# Editing an antibody Fv against a bacterial clan AA aspartic protease

The target was a bacterial clan AA aspartic protease: MMMGSVNSRREAIIQFVVLGENHQRQAIKAVIDTGYTGFLTLPSAIITKLGLTWYMQEEGILGDGSLCMFNVFEATVIWDGQIKSIEINESETDPLVGMGLLDGYELNIQGFAGGLVTIKPLS

The starting Fv, with its heavy chain (HC) and light chain (LC) each numbered sequentially, was: VH: QVQLVQSGAEVKKPGASVKVSCKASGYTFLSKRVHWVRQAPGQGLEWMGWINTTYGVTNYAQKVQGRVTMTADTSTSTAYMDLRSLRSDDTAVYYCARRIGGSALQVWGQGTTVTVSS VL: DIVMTQTPLSLSVTPGQPASISCKSSQSLLELRRPNGLYWYLQKPGQPPQLLIYEVSKRASGVPDRFSGSGSGTDFTLKISRVEAEDVGIYYCMQVQEFRLTFGQGTKVEIK

Here is the predicted structure of the unmutated complex.
């Protein structure tokens, strides 16, 4: 089970470790975004620091409906005590956790500042 | 120049195990994921799974789940594929493969012939 | 896992003539994370496979422009506009979703 909290900006926050190409470890605080179908977004600076391997470009749709190309990288994370290989979308926003990482988990959010966030395996 | 060098040919009896090695050398931004693919005589390519060589994370094809173990030794840049309870239909050439950049599997080992016969 | 089905399994072509190979997926790739996760490989006799086409239609480095890929959803095609002697071998389509791979059965291309 993973635990986090709702911050003063009403974002559900979870923290976990992203592993780099040379055994680096980076703690990441990410906003949970159930509207994002991918796994995790990271800014370029973190991707470069961790030496993450480029995977491909992907087309996405921005909030204004316009098309944009996004770089995708390979990464390894520690998620609920397990090491997982995932795809990372490059984005300069705060890191986002999407439905890709929540697959197989129950998300519970107490919707107020300081509220508890829990992520529990469904099986 | 990136190269994948595999261990030599093996002859095994049914019920035995085989362990094939794949050593990486050269420079580049390689994916740490090593894929294993086999090819039975006169047959097509069959993906067996992958291992992340740095962290030991694995993902196996359903058909070999329970019989295969993939491991890695980061100090020697070597990945291993161990296939247990061998049957005659496990007779194949076993390849290791890795990506470079935006390509799928672009670097392949030379192949290791495993023959399973009584 | 997604099954990839190639047709034909064997193709005999007069030099200089076109060839076309079909690859069908058991599930539409449009329903999946990577709709363009479709690749083509050539395995020449006695060699490991080599990449020809990535992401449906993009030629790998050094691949002649007589090779082209197309398709979407369940139906994908590799075309060779003019088959040459060096094109002999077995052609495989491959799909990739979340780092898992599935190959088609292969299409053997021979020269008449």
């Amino acid at each position: 089970m993973m635990m986090g909290s709702v911050n003063s900006r009403r974002e559900a926050i979870i923290q976990f470790v992203v592993l780099g190409e040379n055994h680096q470890r980076q703690a990441i605080k990410a906003v949970i975004d159930t509207g994002y179908t991918g796994f995790l977004t990271l800014p370029s600076a973190i991707i470069t620091k961790l030496g993450l391997t480029w995977y491909m470009q992907e087309e996405g749709i921005l909030g204004d409906g316009s098309l944009c190309m996004f770089n995708v990288f390979e990464a390894t994370v520690i998620w609920d005590g397990q090491i997982k290989s995932i795809e990372i979308n490059e984005s300069e926003t705060d890191p986002l956790v999407g439905m890709g990482l929540l697959d197989g988990y129950e998300l519970n959010i107490q919707g107020f500042a300081g509220g508890l966030v829990t992520i529990k395996p469904l099986s | 120049q990136v190269q994948l060098v595999q261990s030599g040919a093996e002859v095994k009896k049914p019920g035995a195990s085989v362990k094939v090695s794949c050593k990486a050398s050269g420079y580049t931004f390689l994916s740490k994921r090593v894929h294993w693919v086999r090819q039975a005589p006169g047959q097509g390519l069959e993906w067996m799974g992958w291992i992340n060589t740095t962290y030991g994370v694995t993902n196996y094809a359903q058909k070999v789940q329970g019989r295969v173990t993939m491991t890695a030794d980061t100090s020697t840049s070597t990945a291993y594929m161990d296939l247990r309870s061998l049957r005659s239909d496990d007779t194949a050439v076993y390849y290791c493969a890795r990506r470079i950049g935006g390509s799928a599997l672009q670097v392949w080992g030379q192949g290791t012939t495993v023959t399973v016969s009584s | 896992d997604i099954v990839m089905t190639q047709t034909p399994l064997s193709l005999s072509v007069t030099p200089g003539q076109p060839a076309s190979i079909s690859c069908k997926s058991s599930q539409s790739l449009l329903e999946l994370r990577r709709p363009n996760g479709l690749y083509w490989y050539l395995q020449k006799p006695g060699q490991p496979p080599q990449l020809l086409i990535y992401e449906v239609s993009k030629r790998a480095s050094g691949v002649p422009d007589r090779f082209s890929g197309s398709g979407s959803g369940t139906d994908f095609t590799l075309k060779i506009s003019r088959v040459e002697a060096e094109d002999v071998g077995i052609y495989y389509c491959m799909q990739v979703q979340e780092f898992r791979l599935t190959f088609g059965q292969g299409t053997k291309v021979e020269i008449k």

All structures and binding outcomes here were computed predictions, and none was tested by experiment.

## Trial 1: LC Gln97 to Arg

Changing LC Gln97 to Arg sharply decreased predicted affinity relative to the starting design, which remained the current lead. This CDR-L3 glutamine had no stable contact with the target, and the variant could not be placed reliably, so the contacts did not explain the loss.

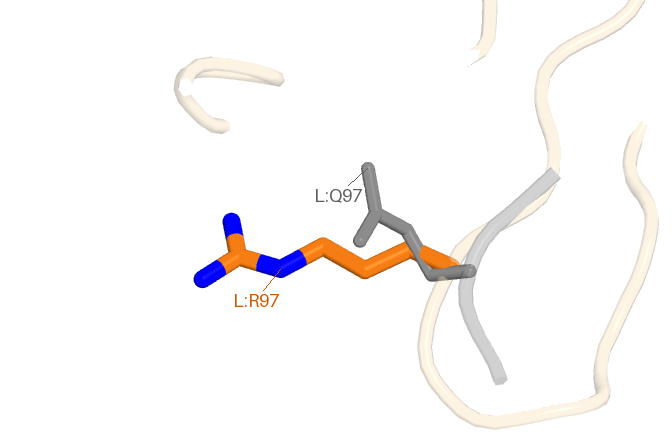
LC Gln97 (gray) to Arg (orange), overlaid on the earlier complex, with no target residue (blue in other close-ups) near enough to draw. Throughout, dashed lines are the polar contacts of just the one model drawn; the text goes by what most predictions agree on, which may be fewer bonds.

## Trial 2: LC Arg34 to Lys

The edit LC Arg34 to Lys gave a far poorer predicted binder. From CDR-L1, the arginine had rested against target Met56 and Val72 and formed salt bridges with target Glu58 and Glu87. With lysine, no convincing complex emerged. Since the charge was preserved, the site probably depended on arginine's reach or its broad guanidinium group, which can span neighbouring carboxylates.

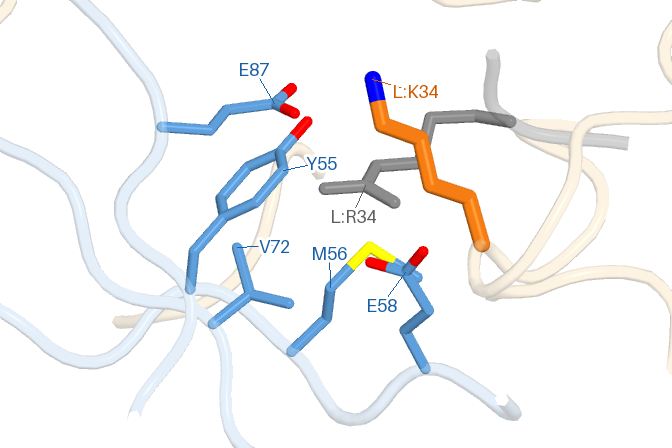
LC Arg34 to Lys, overlaid on the earlier complex beside target Met56, Glu58, Val72 and Glu87.

## Trial 3: HC Arg99 to Lys

With HC Arg99 changed to Lys, the Fv was much less likely to bind, by the model. This CDR-H3 arginine had lain against target Tyr55 and Glu74, forming a salt bridge with the latter and a hydrogen bond to the backbone of target Trp54. The variant's placement was uncertain. Lysine's compact amino group may have been unable to serve the acid and the backbone together.

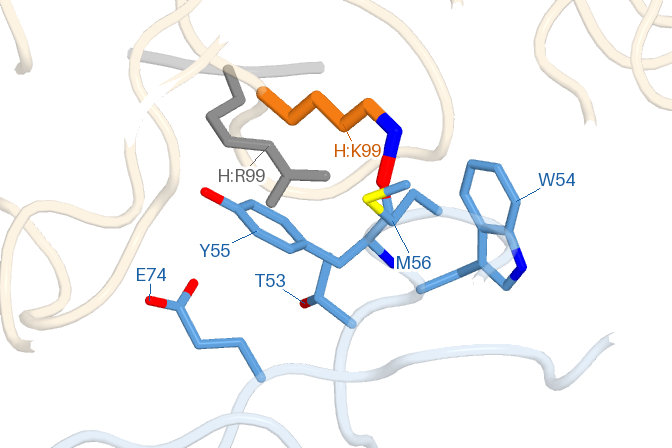
HC Arg99 to Lys, with target Trp54, Tyr55 and Glu74.

## Trial 4: LC Val96 to Ser

Predicted affinity fell steeply on changing LC Val96 to Ser in CDR-L3. Valine had only grazed target Tyr55, yet the variant had no dependable binding orientation. So faint a contact hardly explained the result, although a nonpolar side chain here may have supported the loop's shape.

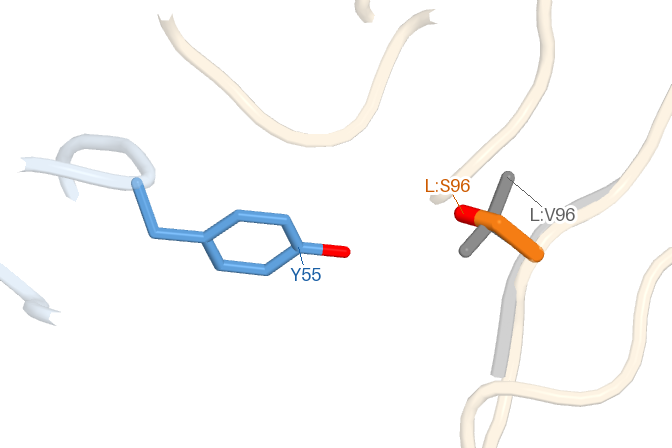
LC Val96 to Ser, overlaid on the earlier complex near target Tyr55.

## Trial 5: HC Ser103 to Gly

Changing HC Ser103 to Gly left predicted affinity essentially unchanged, and the edit was not kept. The CDR-H3 serine had lacked a persistent contact, whereas glycine brushed target Tyr55 and Met56. Neighbouring HC Gly102 gained a main-chain hydrogen bond with the backbone of target Tyr55, while HC Thr54 lost its packing against target His23. These changes may have offset each other.

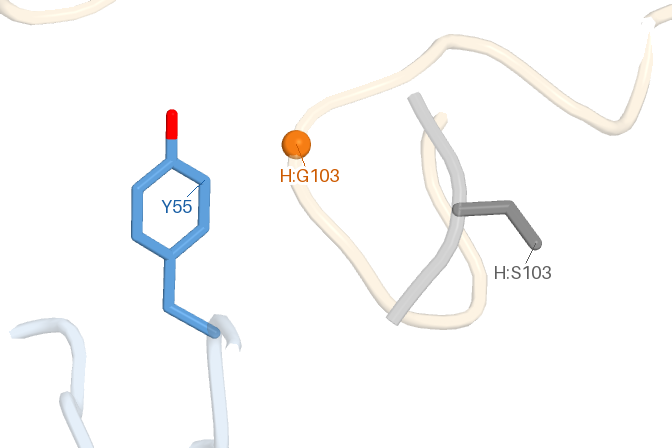
HC Ser103 to Gly near target Tyr55, with the earlier binder overlaid on the new complex.

## Trial 6: LC Arg33 to Thr

A much poorer predicted binder resulted from changing LC Arg33 to Thr. This CDR-L1 arginine had joined LC Arg34 in pairing with target Glu58 and Glu87, and without it the model found no reliable complex. Short, neutral threonine presumably supplied neither the reach nor the charge suited to this acidic patch.

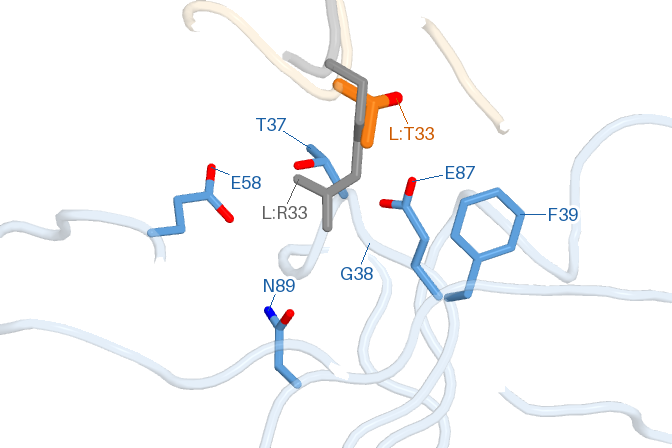
LC Arg33 to Thr, with target residues including Phe39, Glu58 and Glu87.

## Trial 7: LC Phe99 to Val

The edit LC Phe99 to Val greatly decreased predicted affinity. The phenylalanine had extended from CDR-L3 to sit against target Tyr55, Glu74, Ile86 and Glu87. The variant could not be positioned with confidence. Valine is also hydrophobic, but its short, branched side chain probably could not reach across this surface.

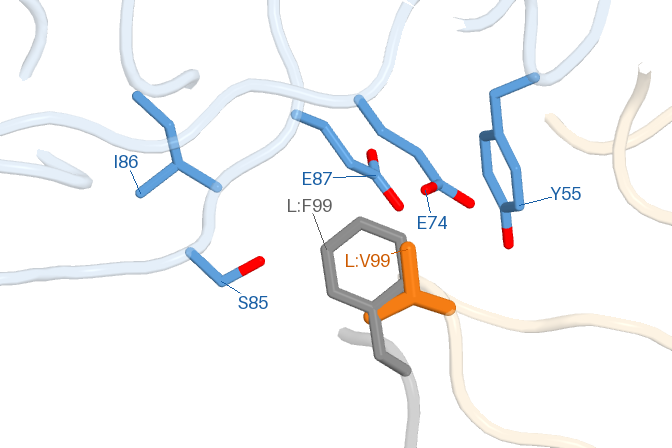
LC Phe99 to Val, with target Tyr55, Glu74, Ile86 and Glu87.

## Trial 8: LC Phe99 to Met

The edit LC Phe99 to Met gave a better predicted binder, which became the current lead. Methionine kept the contacts with target Ile86 and Glu87 and exchanged those with target Tyr55 and Glu74 for packing against target Phe39. Elsewhere, HC Arg33 settled against target Glu74, and HC Val57 against target Ser85. Taken with the valine result, this suggested that the position needed hydrophobic reach, and that a flexible chain fitted better than a rigid ring.

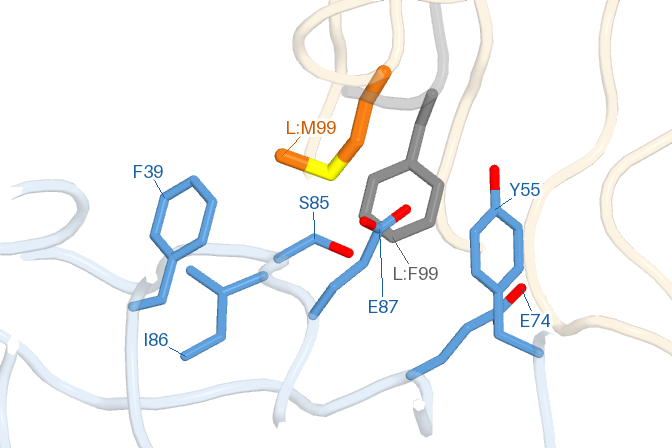
LC Phe99 to Met, with target Phe39, Tyr55, Glu74, Ile86 and Glu87.

## Trial 9: LC Arg34 to Asn

Changing LC Arg34 to Asn made the Fv far less likely to bind than the current lead, by the model. Arginine had packed against target Met56 and Glu58 while retaining its salt bridges to target Glu58 and Glu87. No trustworthy arrangement was found with asparagine, which is shorter and uncharged. Like the lysine result, this pointed to a need for arginine itself.

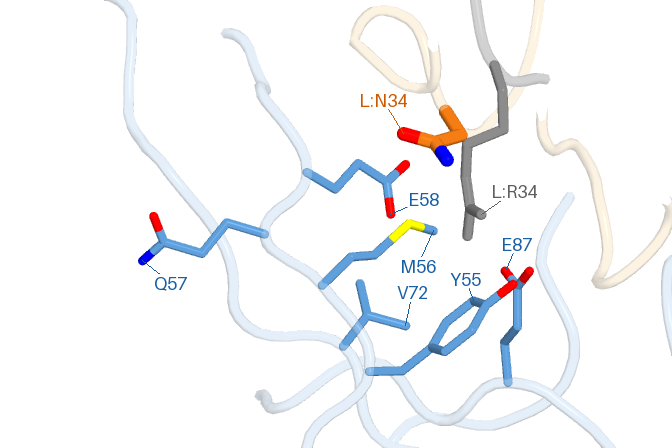
LC Arg34 to Asn, with target Met56, Glu58 and Glu87.

## Trial 10: LC Gln97 to Arg

When LC Gln97 to Arg was tried in the presence of LC Met99, predicted affinity again dropped sharply. The glutamine still had no lasting target contact, and the variant's binding geometry was unresolved. An indirect effect on CDR-L3 conformation was possible, but the contacts offered no explanation.

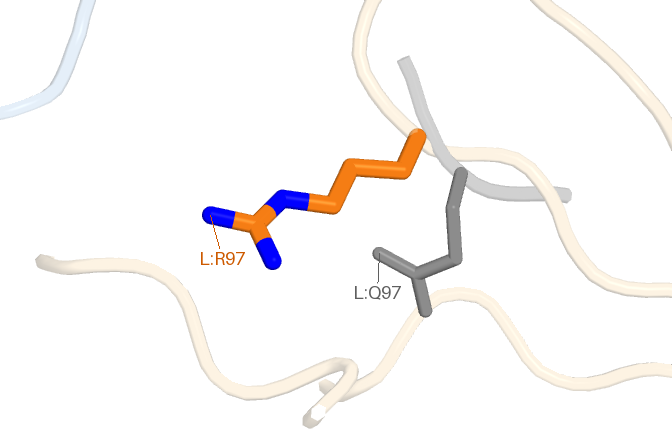
LC Gln97 to Arg, with no target residue close enough to draw.

## Trial 11: LC Val96 to Arg

With LC Val96 changed to Arg, the design was a poorer predicted binder. Arginine kept valine's glancing contact with target Tyr55 and also skimmed target Met56, but HC Val57 lost its packing against target Ser85. As both serine and arginine had fared worse than valine, the position seemed to favor a nonpolar side chain.

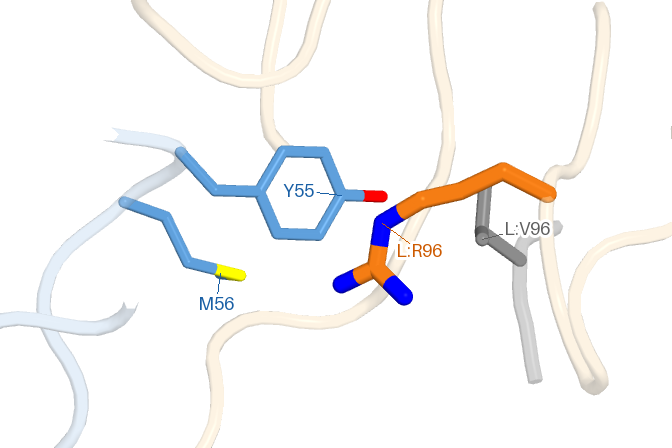
LC Val96 to Arg, with target Tyr55 and Met56.

## Trial 12: HC Asn52 to Leu

Predicted affinity held about level after HC Asn52 was changed to Leu, so the current lead stood. This CDR-H2 asparagine had hydrogen-bonded to target Thr76 in the starting design, but in the current lead it made only marginal contact with target Thr76 and Ser85. Leucine nestled against that threonine, and LC Met99 gained contact with target Glu74. The site apparently tolerated either a polar or a nonpolar residue of this size.

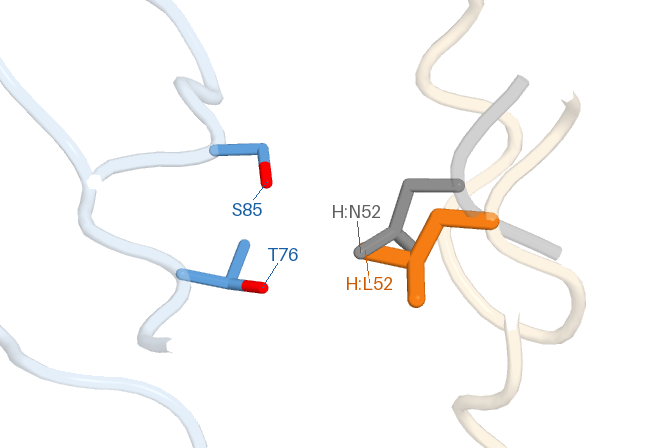
HC Asn52 to Leu, with target Thr76 and Ser85.

## Trial 13: LC Glu98 to Pro

Changing LC Glu98 to Pro greatly increased predicted affinity, and the variant became the current lead. The CDR-L3 glutamate had scarcely reached target Phe39, whereas proline pressed against target Glu87. Adjacent LC Met99 traded its contact with target Glu87 for target Ser85, against which HC Val57 no longer packed. Proline may have stiffened the loop, removed a negative charge repelled by the acidic patch, or both.

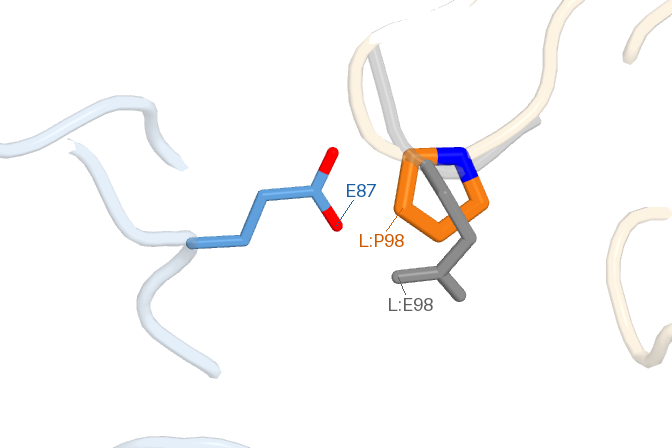
LC Glu98 to Pro near target Glu87, with the earlier binder overlaid on the new complex.

## Trial 14: LC Glu31 to Tyr

The edit LC Glu31 to Tyr produced a far poorer predicted binder and was discarded. This CDR-L1 glutamate had made no consistent target contact, and the variant yielded no credible complex, leaving the cause unclear.

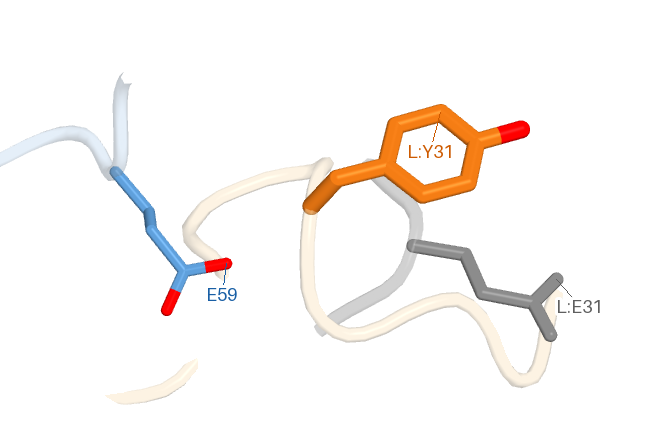
LC Glu31 to Tyr, overlaid on the earlier complex near target Glu59.

## The final design and what the predictions favored

The best design carried LC Phe99 to Met and LC Glu98 to Pro, and was a far better predicted binder than the starting Fv: VH: QVQLVQSGAEVKKPGASVKVSCKASGYTFLSKRVHWVRQAPGQGLEWMGWINTTYGVTNYAQKVQGRVTMTADTSTSTAYMDLRSLRSDDTAVYYCARRIGGSALQVWGQGTTVTVSS VL: DIVMTQTPLSLSVTPGQPASISCKSSQSLLELRRPNGLYWYLQKPGQPPQLLIYEVSKRASGVPDRFSGSGSGTDFTLKISRVEAEDVGIYYCMQVQPMRLTFGQGTKVEIK

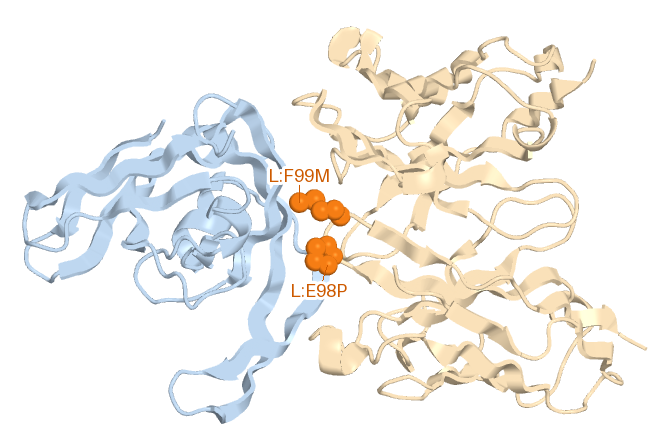
The whole final complex, with the target pale blue, the binder pale orange and the edited side chains, LC Pro98 and Met99, as orange spheres.

The predictions favored arginines facing the target's acidic residues. In the confidently modelled final complex, LC Arg34 formed salt bridges with target Glu58 and Glu87, while HC Arg33 and Arg99 paired with target Glu74. LC Arg33, which had not tolerated threonine in the starting design, now engaged target Glu59 through packing and a backbone hydrogen bond.

In CDR-L3, they favored nonpolar side chains of particular shapes: compact LC Val96 against target Met56, rigid LC Pro98 against target Glu87, and long, flexible LC Met99 across target Phe39, Ser85 and Ile86. In CDR-H3, HC Gly102 and Ser103 hydrogen-bonded backbone to backbone with target Trp54 and Tyr55. Aromatic packing came from HC Trp50 on target Ser85 and HC Tyr55 on target Leu19 and Thr76, although neither position was edited.

The predictions disfavored replacing LC Arg34 or HC Arg99 even with lysine, shortening LC position 99 to valine, and making LC position 96 polar. They also disfavored arginine at LC 97 and tyrosine at LC 31, so a residue without a steady target contact was not necessarily free to change.